Designing an antibody Fv against a DUF3223 domain-containing protein

The surface this antibody covers is mostly one exposed loop, together with parts of the helices beside it. The loop carries glycines, a proline, a tyrosine and several polar and charged residues, so it offers a binder backbone as well as side chains. The target is a DUF3223 domain-containing protein from Gammaproteobacteria, and the sequence used may be just one domain of it.

Target sequence: MGKAKPVTIAGRMFTSQGEAQDYFKSQKKELLPEGPIKEGLLFNALKDVYERYCDNSPGYELNGRLITAFSVDFEKRKIGNSWVTHPCYKVHFSNNEIRPFSVDKAVQSVANSTK

Starting Fv: VH: EVQLQQSGPELVQPGASVKISCKTSGYDFTRYAMHWVKQSHGKSLEWIGGIGTYDDTTSYKQSFKDKATLTVDKSSSTAYMELNSLTSEDSAVYYCATPYFAYWGQGTLVTVSA VL: DILLTQSPAILSVSPGERVSFSCRASQSVYRFLHWFQQRINGSPRLLIEYASQLASGIPSRFSGSGSGTDFTLTINSVESEDIADYYCQQRLSIPSTFGSGTKLEIK

Predicted starting complex, target first:
């Protein structure tokens, strides 16, 4: 049984966690051939969800970093017994760090917060 | 306002375990991680680890991975740290703290009798 | 791990004097260095965030400066209530680390 809670991200309401996750997944495909984004609706949505996710990620809180961009790039992942490359969202910070993150986990964290 | 209230002091024997509680109020417990810090007498502060209060994701300093276990109880807005196999080197004051270390518990003294 | 070295270990000054505390990081932490005060039997108290930003409720006689690897906490005119241990902290990389501390004594 799925968790059909509405979730609001950057002022946009999604009817469920899954709808929000599907939105970001579709945008990942669109962004993959492009360079980093630094503004706009997708940027604001990613920024909102990532910031809220970080506060509950011990040791990975923002700690004064400013988010400057988001991109999609390939990451090596172990799937079963083999390595594959997967497109992955990456956050760019003001101190020139670039960090991959799971948008599905970020949306899940935000969608299931009770407060 | 924001309060982190820790359980009282513990006097224990070597080899025992203790479980320290950190009960919170005045903010959304499940929105923010909880961090734990050790301070031995006359020594600096040492980060032990932290726990995501929504999803129980943990992060530990390597030297504490086999010493400390962090848990939460969402329904009571309480975080816990269990320390196992205590030795005299574990005698210290232990603190819970919010992210960015703006709010701290009052500390819990653990004394391991020689 | 990023090592934070504080010096000196003890500062002994008269009321009204200006004092400075040093913290040196083993690698650049940019501006992500924070300062805490701990009075005897008390919990740490956040004084300065991000090298130079005064935390809420902290008197203006406290200030911070520096970036990269060298950081300074300054009390412009020391008061008796400032008797405490002072620690620097970084949270840029895991594990978060604290300096060894500097004890302030008033004579």
């Amino acid at each position: 049984m799925g968790k059909a809670k509405p979730v609001t991200i950057a002022g946009r309401m999604f009817t469920s966690q899954g709808e929000a996750q599907d939105y970001f997944k579709s945008q990942k495909k669109e962004l993959l051939p492009e360079g980093p984004i630094k503004e706009g609706l997708l940027f604001n949505a990613l920024k909102d969800v990532y910031e809220r996710y970080c506060d509950n990620s011990p040791g990975y809180e923002l700690n004064g970093r400013l988010i400057t961009a988001f991109s999609v790039d390939f990451e090596k992942r172990k799937i079963g017994n083999s390595w594959v490359t997967h497109p992955c969202y990456k956050v760019h910070f003001s101190n020139n760090e670039i960090r991959p993150f799971s948008v599905d986990k970020a949306v899940q964290s935000v969608a299931n917060s009770t407060k | 306002e924001v309060q982190l209230q820790q359980s009282g002091p513990e006097l224990v024997q070597p080899g025992a375990s203790v479980k320290i509680s950190c009960k919170t109020s005045g903010y959304d417990f499940t929105r923010y991680a909880m961090h734990w810090v050790k301070q031995s007498h006359g020594k600096s502060l040492e980060w032990i680890g932290g726990i995501g209060t929504y999803d129980d994701t943990t992060s530990y300093k390597q030297s504490f991975k086999d010493k400390a276990t962090l848990t939460v109880d969402k329904s009571s807005s309480t975080a816990y740290m269990e320390l196992n196999s205590l030795t005299s080197e574990d005698s210290a004051v232990y603190y819970c703290a919010t992210p960015y270390f703006a709010y701290w518990g009052q500390g819990t003294l653990v004394t391991v009798s020689a | 791990d990023i090592l934070l070295t504080q010096s000196p270990a003890i500062l002994s000054v008269s009321p009204g004097e200006r004092v400075s505390f040093s913290c040196r990081a083993s690698q650049s932490v940019y501006r992500f260095l924070h300062w805490f005060q701990q009075r005897i039997n008390g919990s740490p108290r956040l004084l300065i965030e991000y090298a130079s930003q005064l935390a809420s409720g902290i008197p203006s006689r406290f200030s911070g400066s520096g970036s990269g690897t060298d950081f300074t906490l300054t009390i412009n005119s020391v008061e008796s209530e400032d008797i405490a241990d002072y620690y620097c902290q970084q949270r840029l990389s895991i594990p978060s680390t604290f300096g060894s501390g500097t004890k302030l004594e008033i004579k």

Every structure here is computed, and every effect rests on a computed assessment of the predicted interface, with nothing measured. Antibody residues are labelled heavy or light and numbered sequentially along each chain. Each design is made from, and compared with, the incumbent, meaning the best design so far.

1. Heavy Tyr100 to Arg is paired with light Phe32 to His. The tyrosine hydrogen-bonds to target Asp55 and lies against Glu61 and Asn63, while the phenylalanine covers target Gly64 and Arg65. Predicted binding after these replacements deteriorates, and the starting Fv remains the incumbent. No reliable pose emerges. The loop may need either aromatic ring or both, but the pair cannot tell us which.

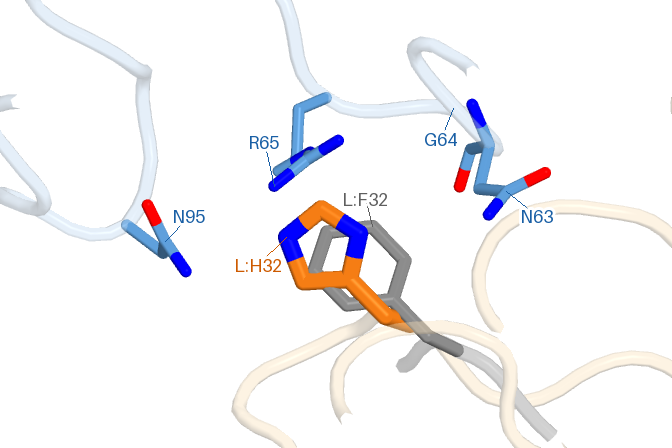
Light Phe32 to His beside target Asn63, Gly64, Arg65 and Asn95, with the old side chain gray, the new one orange and target residues blue. Each close-up shows one of several predicted models, with close polar atoms joined by dashes; the text counts only contacts that most of the models share.

2. Heavy Pro99 to His changes a CDR-H3 residue that rests against target Glu61. With this replacement, modelled binding gets worse. The antibody cannot be placed with confidence, so I can only suggest that proline's compact ring or its constraint on the backbone matters here.

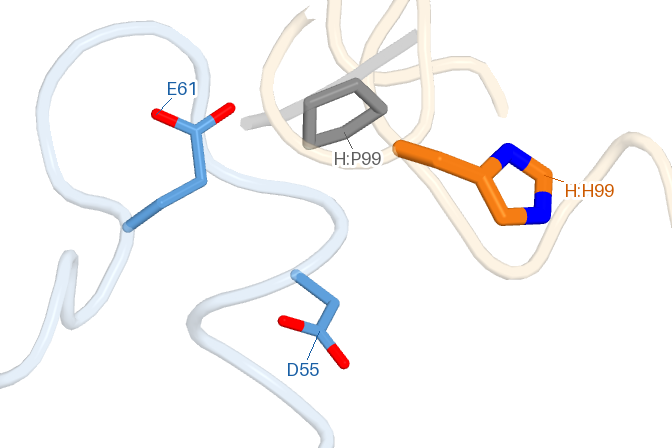
Heavy Pro99 to His, laid onto the earlier pose, near target Asp55 and Glu61.

3. Heavy Arg31 to Tyr removes a positive charge in CDR-H1 that sits close to another, target Arg52. The predicted consequence is weakened binding. There is no dependable pose to inspect, but any relief of repulsion may be outweighed by the difficulty of fitting a large aromatic ring.

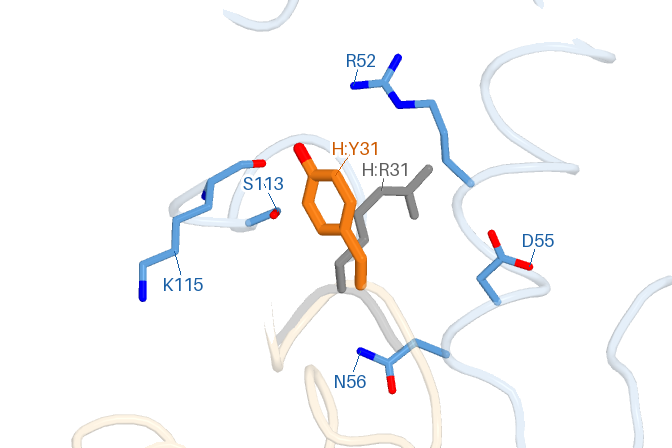
Heavy Arg31 to Tyr, laid onto the earlier pose, near target Arg52, Asn56 and Ser113.

4. Light Arg91 to Glu reverses the charge of a CDR-L3 residue that lies against target Asn63 and hydrogen-bonds to it through both backbone and side chain. Computed binding after the reversal deteriorates. The pose is uncertain, though an acid could plausibly be unwelcome beside a loop that already carries target Glu61.

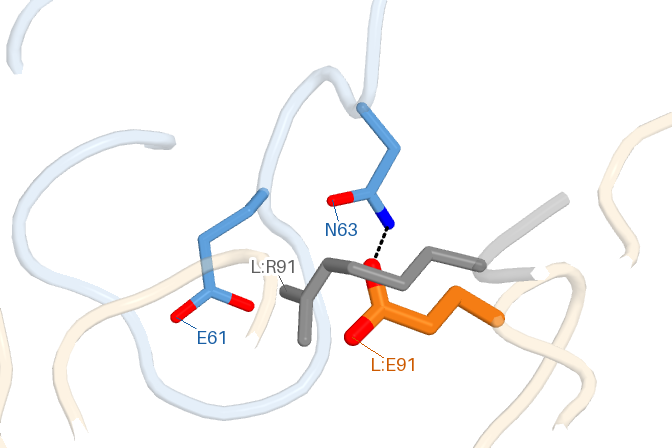
Light Arg91 to Glu beside target Glu61 and Asn63.

5. Light Tyr50 to Leu replaces a CDR-L2 ring that contacts target Asn63 and Gly64 and hydrogen-bonds to the glycine's backbone. Here predicted binding gets far better, and this design becomes the incumbent. Leucine keeps only the contact with target Gly64, while across the interface heavy Arg31 comes to touch target Ser113. Those contacts hardly explain so large a gain. Perhaps the smaller side chain lets the whole Fv settle more comfortably.

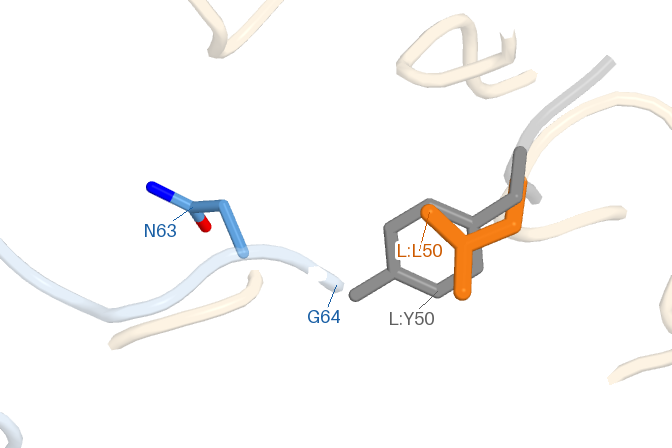
Light Tyr50 to Leu beside target Asn63 and Gly64.

6. Heavy Arg31 to Trp comes with heavy Tyr32 to Thr. In the incumbent, the arginine touches target Arg52 and Ser113, and the tyrosine leans on target Asp55. The computed consequence is greatly weakened binding, with no trustworthy placement of the antibody. Added bulk at the first position, lost packing at the second, or both could be responsible.

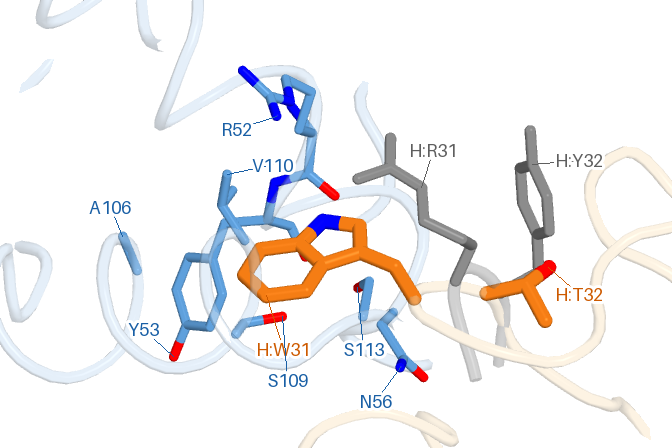
Heavy Arg31 to Trp and Tyr32 to Thr, laid onto the earlier pose, near target Arg52, Tyr53, Asn56 and Ser113.

7. Heavy Ala33 to His enlarges a residue tucked against target Asn56 and Pro58, whose own backbone hydrogen-bonds to target Asn56 and to the backbone of Asp55. Predicted binding after this replacement deteriorates sharply. No convincing pose is found. A methyl group probably fits where an imidazole cannot, and the ring would push the main chains apart.

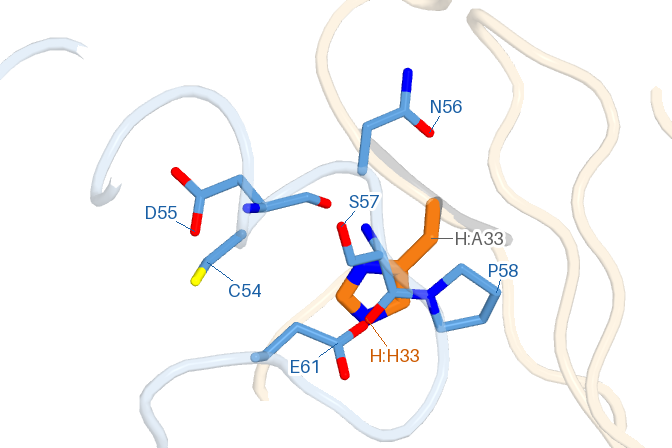
Heavy Ala33 to His, laid onto the earlier pose, near target Asp55, Asn56 and Pro58.

8. Light Ile94 to Pro alters the CDR-L3 contact with target Gly59 and Tyr60. Modelled binding stays about where it was, so the incumbent keeps isoleucine. Proline still meets target Tyr60 but no longer Gly59, and heavy Asp28 loses its packing against target Lys115. Neither lost contact seems to count for much.

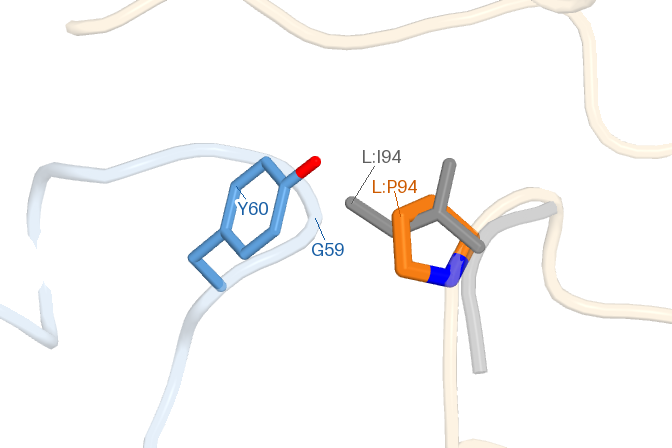
Light Ile94 to Pro beside target Gly59 and Tyr60.

9. Heavy Arg31 to His replaces the side chain that touches target Ser113 and the like-charged Arg52. The expected consequence is preserved binding, and the incumbent stands. Histidine gives up target Arg52, stays against Ser113 and hydrogen-bonds to that serine's side chain and backbone. Its smaller ring may fit more easily than tyrosine's did, but the new bonds and the removal of the charge conflict bring no evident net gain.

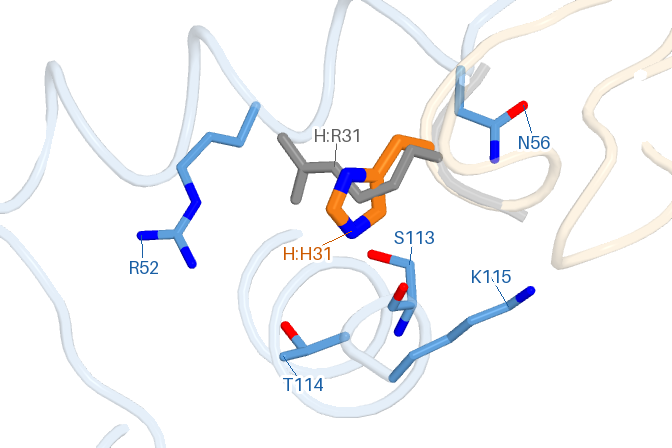
Heavy Arg31 to His near target Arg52, Ser113 and Thr114.

10. Light Leu92 to Val shortens a residue that hydrogen-bonds to target Arg65 through its backbone. Predicted binding afterwards remains comparable, and leucine stays. Valine makes the same bond, which suggests that the main chain does the work at this position.

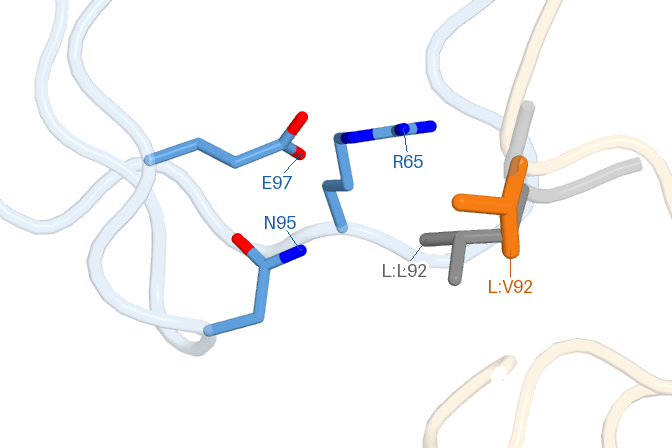
Light Leu92 to Val near target Arg65, Asn95 and Glu97.

11. Light Phe32 to Gln removes a ring that, in the incumbent, spans target Asn63, Gly64, Arg65 and Asn95. With glutamine there, computed binding gets worse. It touches target Asn63 and Arg65 and hydrogen-bonds to the latter, but leaves Gly64 and Asn95, while heavy Arg31 comes off target Ser113. The new bond apparently cannot make up for a broad, flat packing surface.

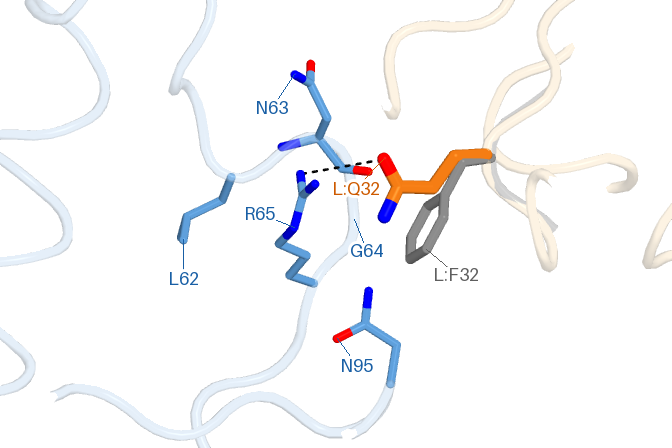
Light Phe32 to Gln beside target Asn63, Gly64, Arg65 and Asn95.

12. Heavy Gly52 to Ala adds a methyl group in CDR-H2, where glycine only grazes target Asn56 and Pro58. The predicted consequence is strengthened binding, and the replacement joins light Leu50 in the incumbent. Alanine sits against target Asn56, and heavy Tyr54 shifts from target Asn112 onto Tyr53 and Asn56. The methyl probably fills a small gap beside an asparagine that the heavy chain already holds by hydrogen bonds.

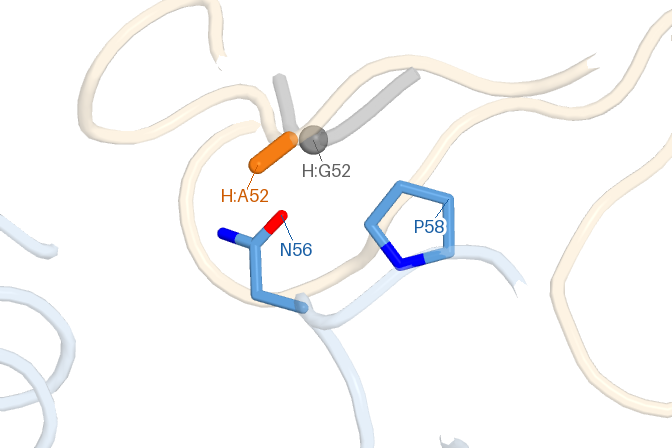
Heavy Gly52 to Ala beside target Asn56 and Pro58.

13. Heavy Asp28 to Lys is combined with light Ile94 to Leu. The aspartate now hydrogen-bonds to target Thr114 and the backbone of Lys115, and the isoleucine covers target Gly59 and Tyr60. Modelled binding after the pair deteriorates. Leucine keeps the isoleucine's contacts, while lysine lies against target Lys115 and retains that backbone bond but loses Thr114. Heavy Thr30 and Arg31 lose contacts with target Thr114 and Ser113 respectively, heavy Tyr54 trades target Tyr53 for Asn112, and light Phe32 regains target Asn95. A looser hold on the target's C-terminal end may be the cost, though neither replacement is tested alone.

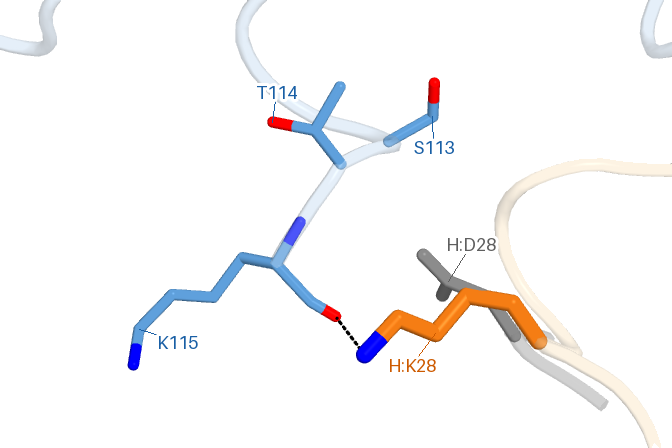
Heavy Asp28 to Lys beside target Ser113, Thr114 and Lys115.

14. Heavy Tyr54 to Ala accompanies light Leu92 to Met. The tyrosine lies across target Tyr53, Asn56, Gln108 and Ser109, and the leucine's backbone bonds to target Arg65. For this pair, predicted binding gets better, and both pass into the incumbent. Alanine meets target Asn112 and Ser113, and methionine keeps the backbone bond. Heavy Thr30 moves its hydrogen bond from the backbone of target Thr114 to that of Ser113, heavy Asp28 releases target Thr114 and Lys115, and light Tyr30 and Phe32 pick up target Asn95. A smaller residue may let CDR-H2 sit closer to the helix, but methionine could also contribute.

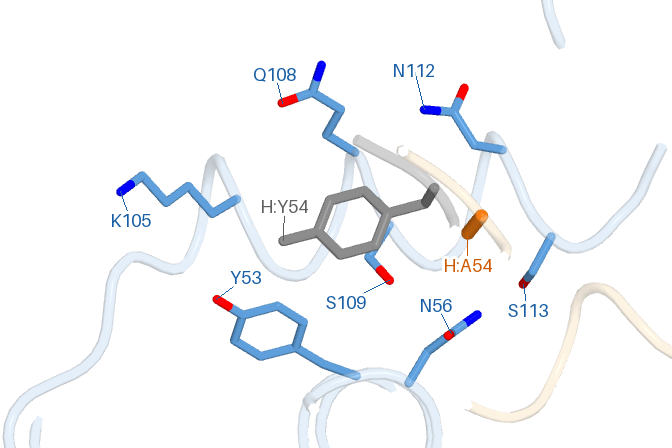
Heavy Tyr54 to Ala near target Tyr53, Asn56, Gln108, Ser109, Asn112 and Ser113.

15. Heavy Thr30 to Asn is made together with heavy Ala54 to Leu. The threonine bonds through its backbone to target Asn56 and through its hydroxyl to the backbone of Ser113, while the alanine touches target Asn112 and Ser113. The computed consequence is weakened binding. Asparagine keeps only the bond to target Asn56, and leucine extends the alanine's contacts to target Ser109. Either the lost hydrogen bond or extra bulk against the helix could account for it.

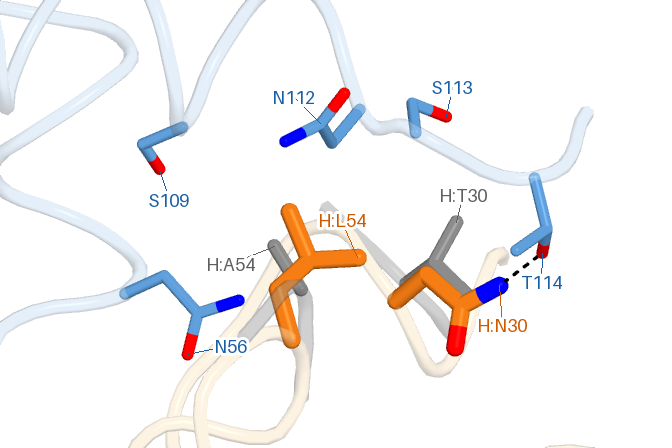
Heavy Ala54 to Leu and Thr30 to Asn near target Asn56, Ser109, Asn112 and Ser113.

16. Heavy Ala54 to Tyr is paired with heavy Tyr100 to Leu. The alanine sits on target Asn112 and Ser113, and Tyr100 bonds to target Asp55 while lying against Glu61 and Asn63. Predicted binding after these replacements deteriorates greatly. The restored tyrosine contacts target Asn56, Gln108 and Ser109, and leucine scarcely reaches target Asn63, which light Phe32 now touches. Since earlier incumbents tolerate heavy Tyr54, I suspect that losing heavy Tyr100 is costly, although the effects are not separated.

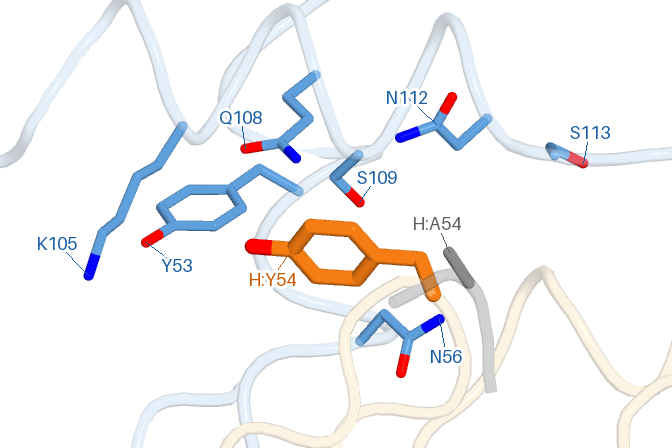
Heavy Ala54 to Tyr near target Asn56, Gln108, Ser109, Asn112 and Ser113.

17. Light Arg91 to Asp puts a short acid where arginine lies along target Asn63 and hydrogen-bonds to it. In this case, modelled binding gets worse. Aspartate keeps both kinds of contact and adds a bond from its backbone, while light Phe32 gains target Asn63 and light Tyr30 loses target Asn95. The local contacts do not explain the decline. As with glutamate here, a negative charge near target Glu61 may be the trouble.

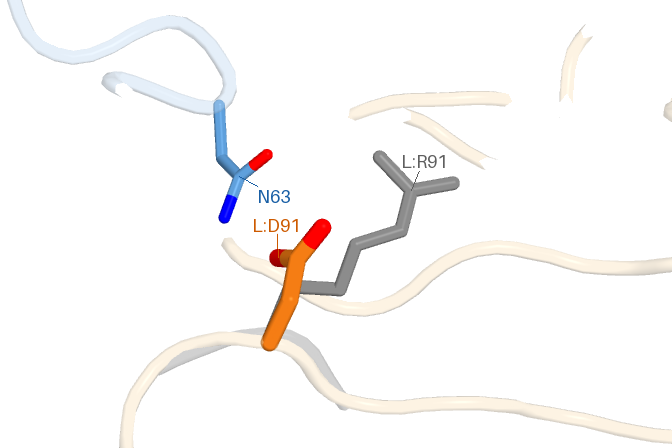
Light Arg91 to Asp beside target Asn63.

18. Heavy His35 to Arg replaces a ring that rests on target Pro58 and hydrogen-bonds to Glu61. The predicted consequence is much weaker binding, and the incumbent is unchanged. The complex has no well-defined pose. Arginine could in principle pair with the glutamate, but it is probably too long for the space that histidine occupies.

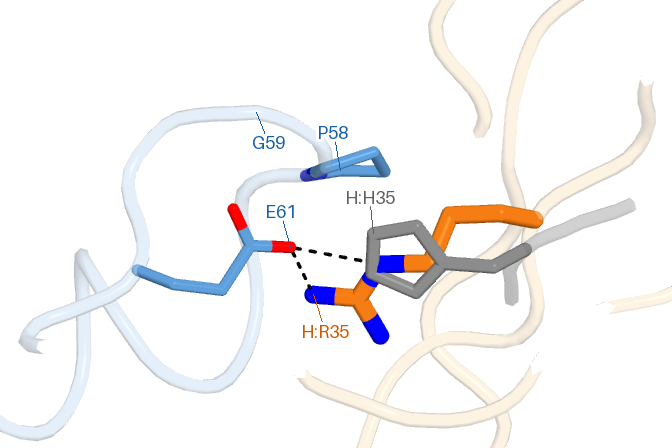
Heavy His35 to Arg near target Pro58, Gly59 and Glu61.

The best overall is design 14, which carries heavy Gly52 to Ala, heavy Tyr54 to Ala, light Tyr50 to Leu and light Leu92 to Met. It is predicted to bind far better than the starting Fv, and its interface is modelled with confidence.

Final Fv: VH: EVQLQQSGPELVQPGASVKISCKTSGYDFTRYAMHWVKQSHGKSLEWIGGIATADDTTSYKQSFKDKATLTVDKSSSTAYMELNSLTSEDSAVYYCATPYFAYWGQGTLVTVSA VL: DILLTQSPAILSVSPGERVSFSCRASQSVYRFLHWFQQRINGSPRLLIELASQLASGIPSRFSGSGSGTDFTLTINSVESEDIADYYCQQRMSIPSTFGSGTKLEIK

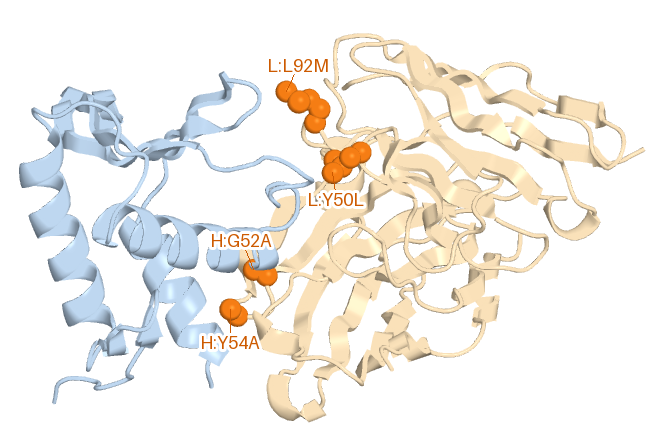
The whole final complex, with the target pale blue, the antibody pale orange and the side chains that differ from the start as orange spheres.

The predictions favor a binder that follows the target closely from Asp55 to Arg65. Target Asn56 is held by the backbones of heavy Thr30, Ala33 and Thr53, and small side chains suit its surroundings: alanine is preferred to histidine at heavy 33 and to glycine at heavy 52. Heavy His35, Pro99 and Tyr100 gather around target Glu61 and are best kept. Farther along the loop, the preferences are for a flat aromatic ring at light 32, arginine over either acid at light 91, and leucine over tyrosine at light 50, the largest predicted gain.

Against the target's C-terminal helix, the favored design has threonine at heavy 30 and alanine at heavy 54, though that evidence comes from paired replacements. There is some freedom at light 92, which bonds through its backbone, at light 94, which accepts proline, and at heavy 31, which accepts histidine. The predictions argue against large aromatics at heavy 31, added bulk at heavy 33, 35 or 99, negative charge at light 91, and trading the broad packing of light Phe32 for a hydrogen bond.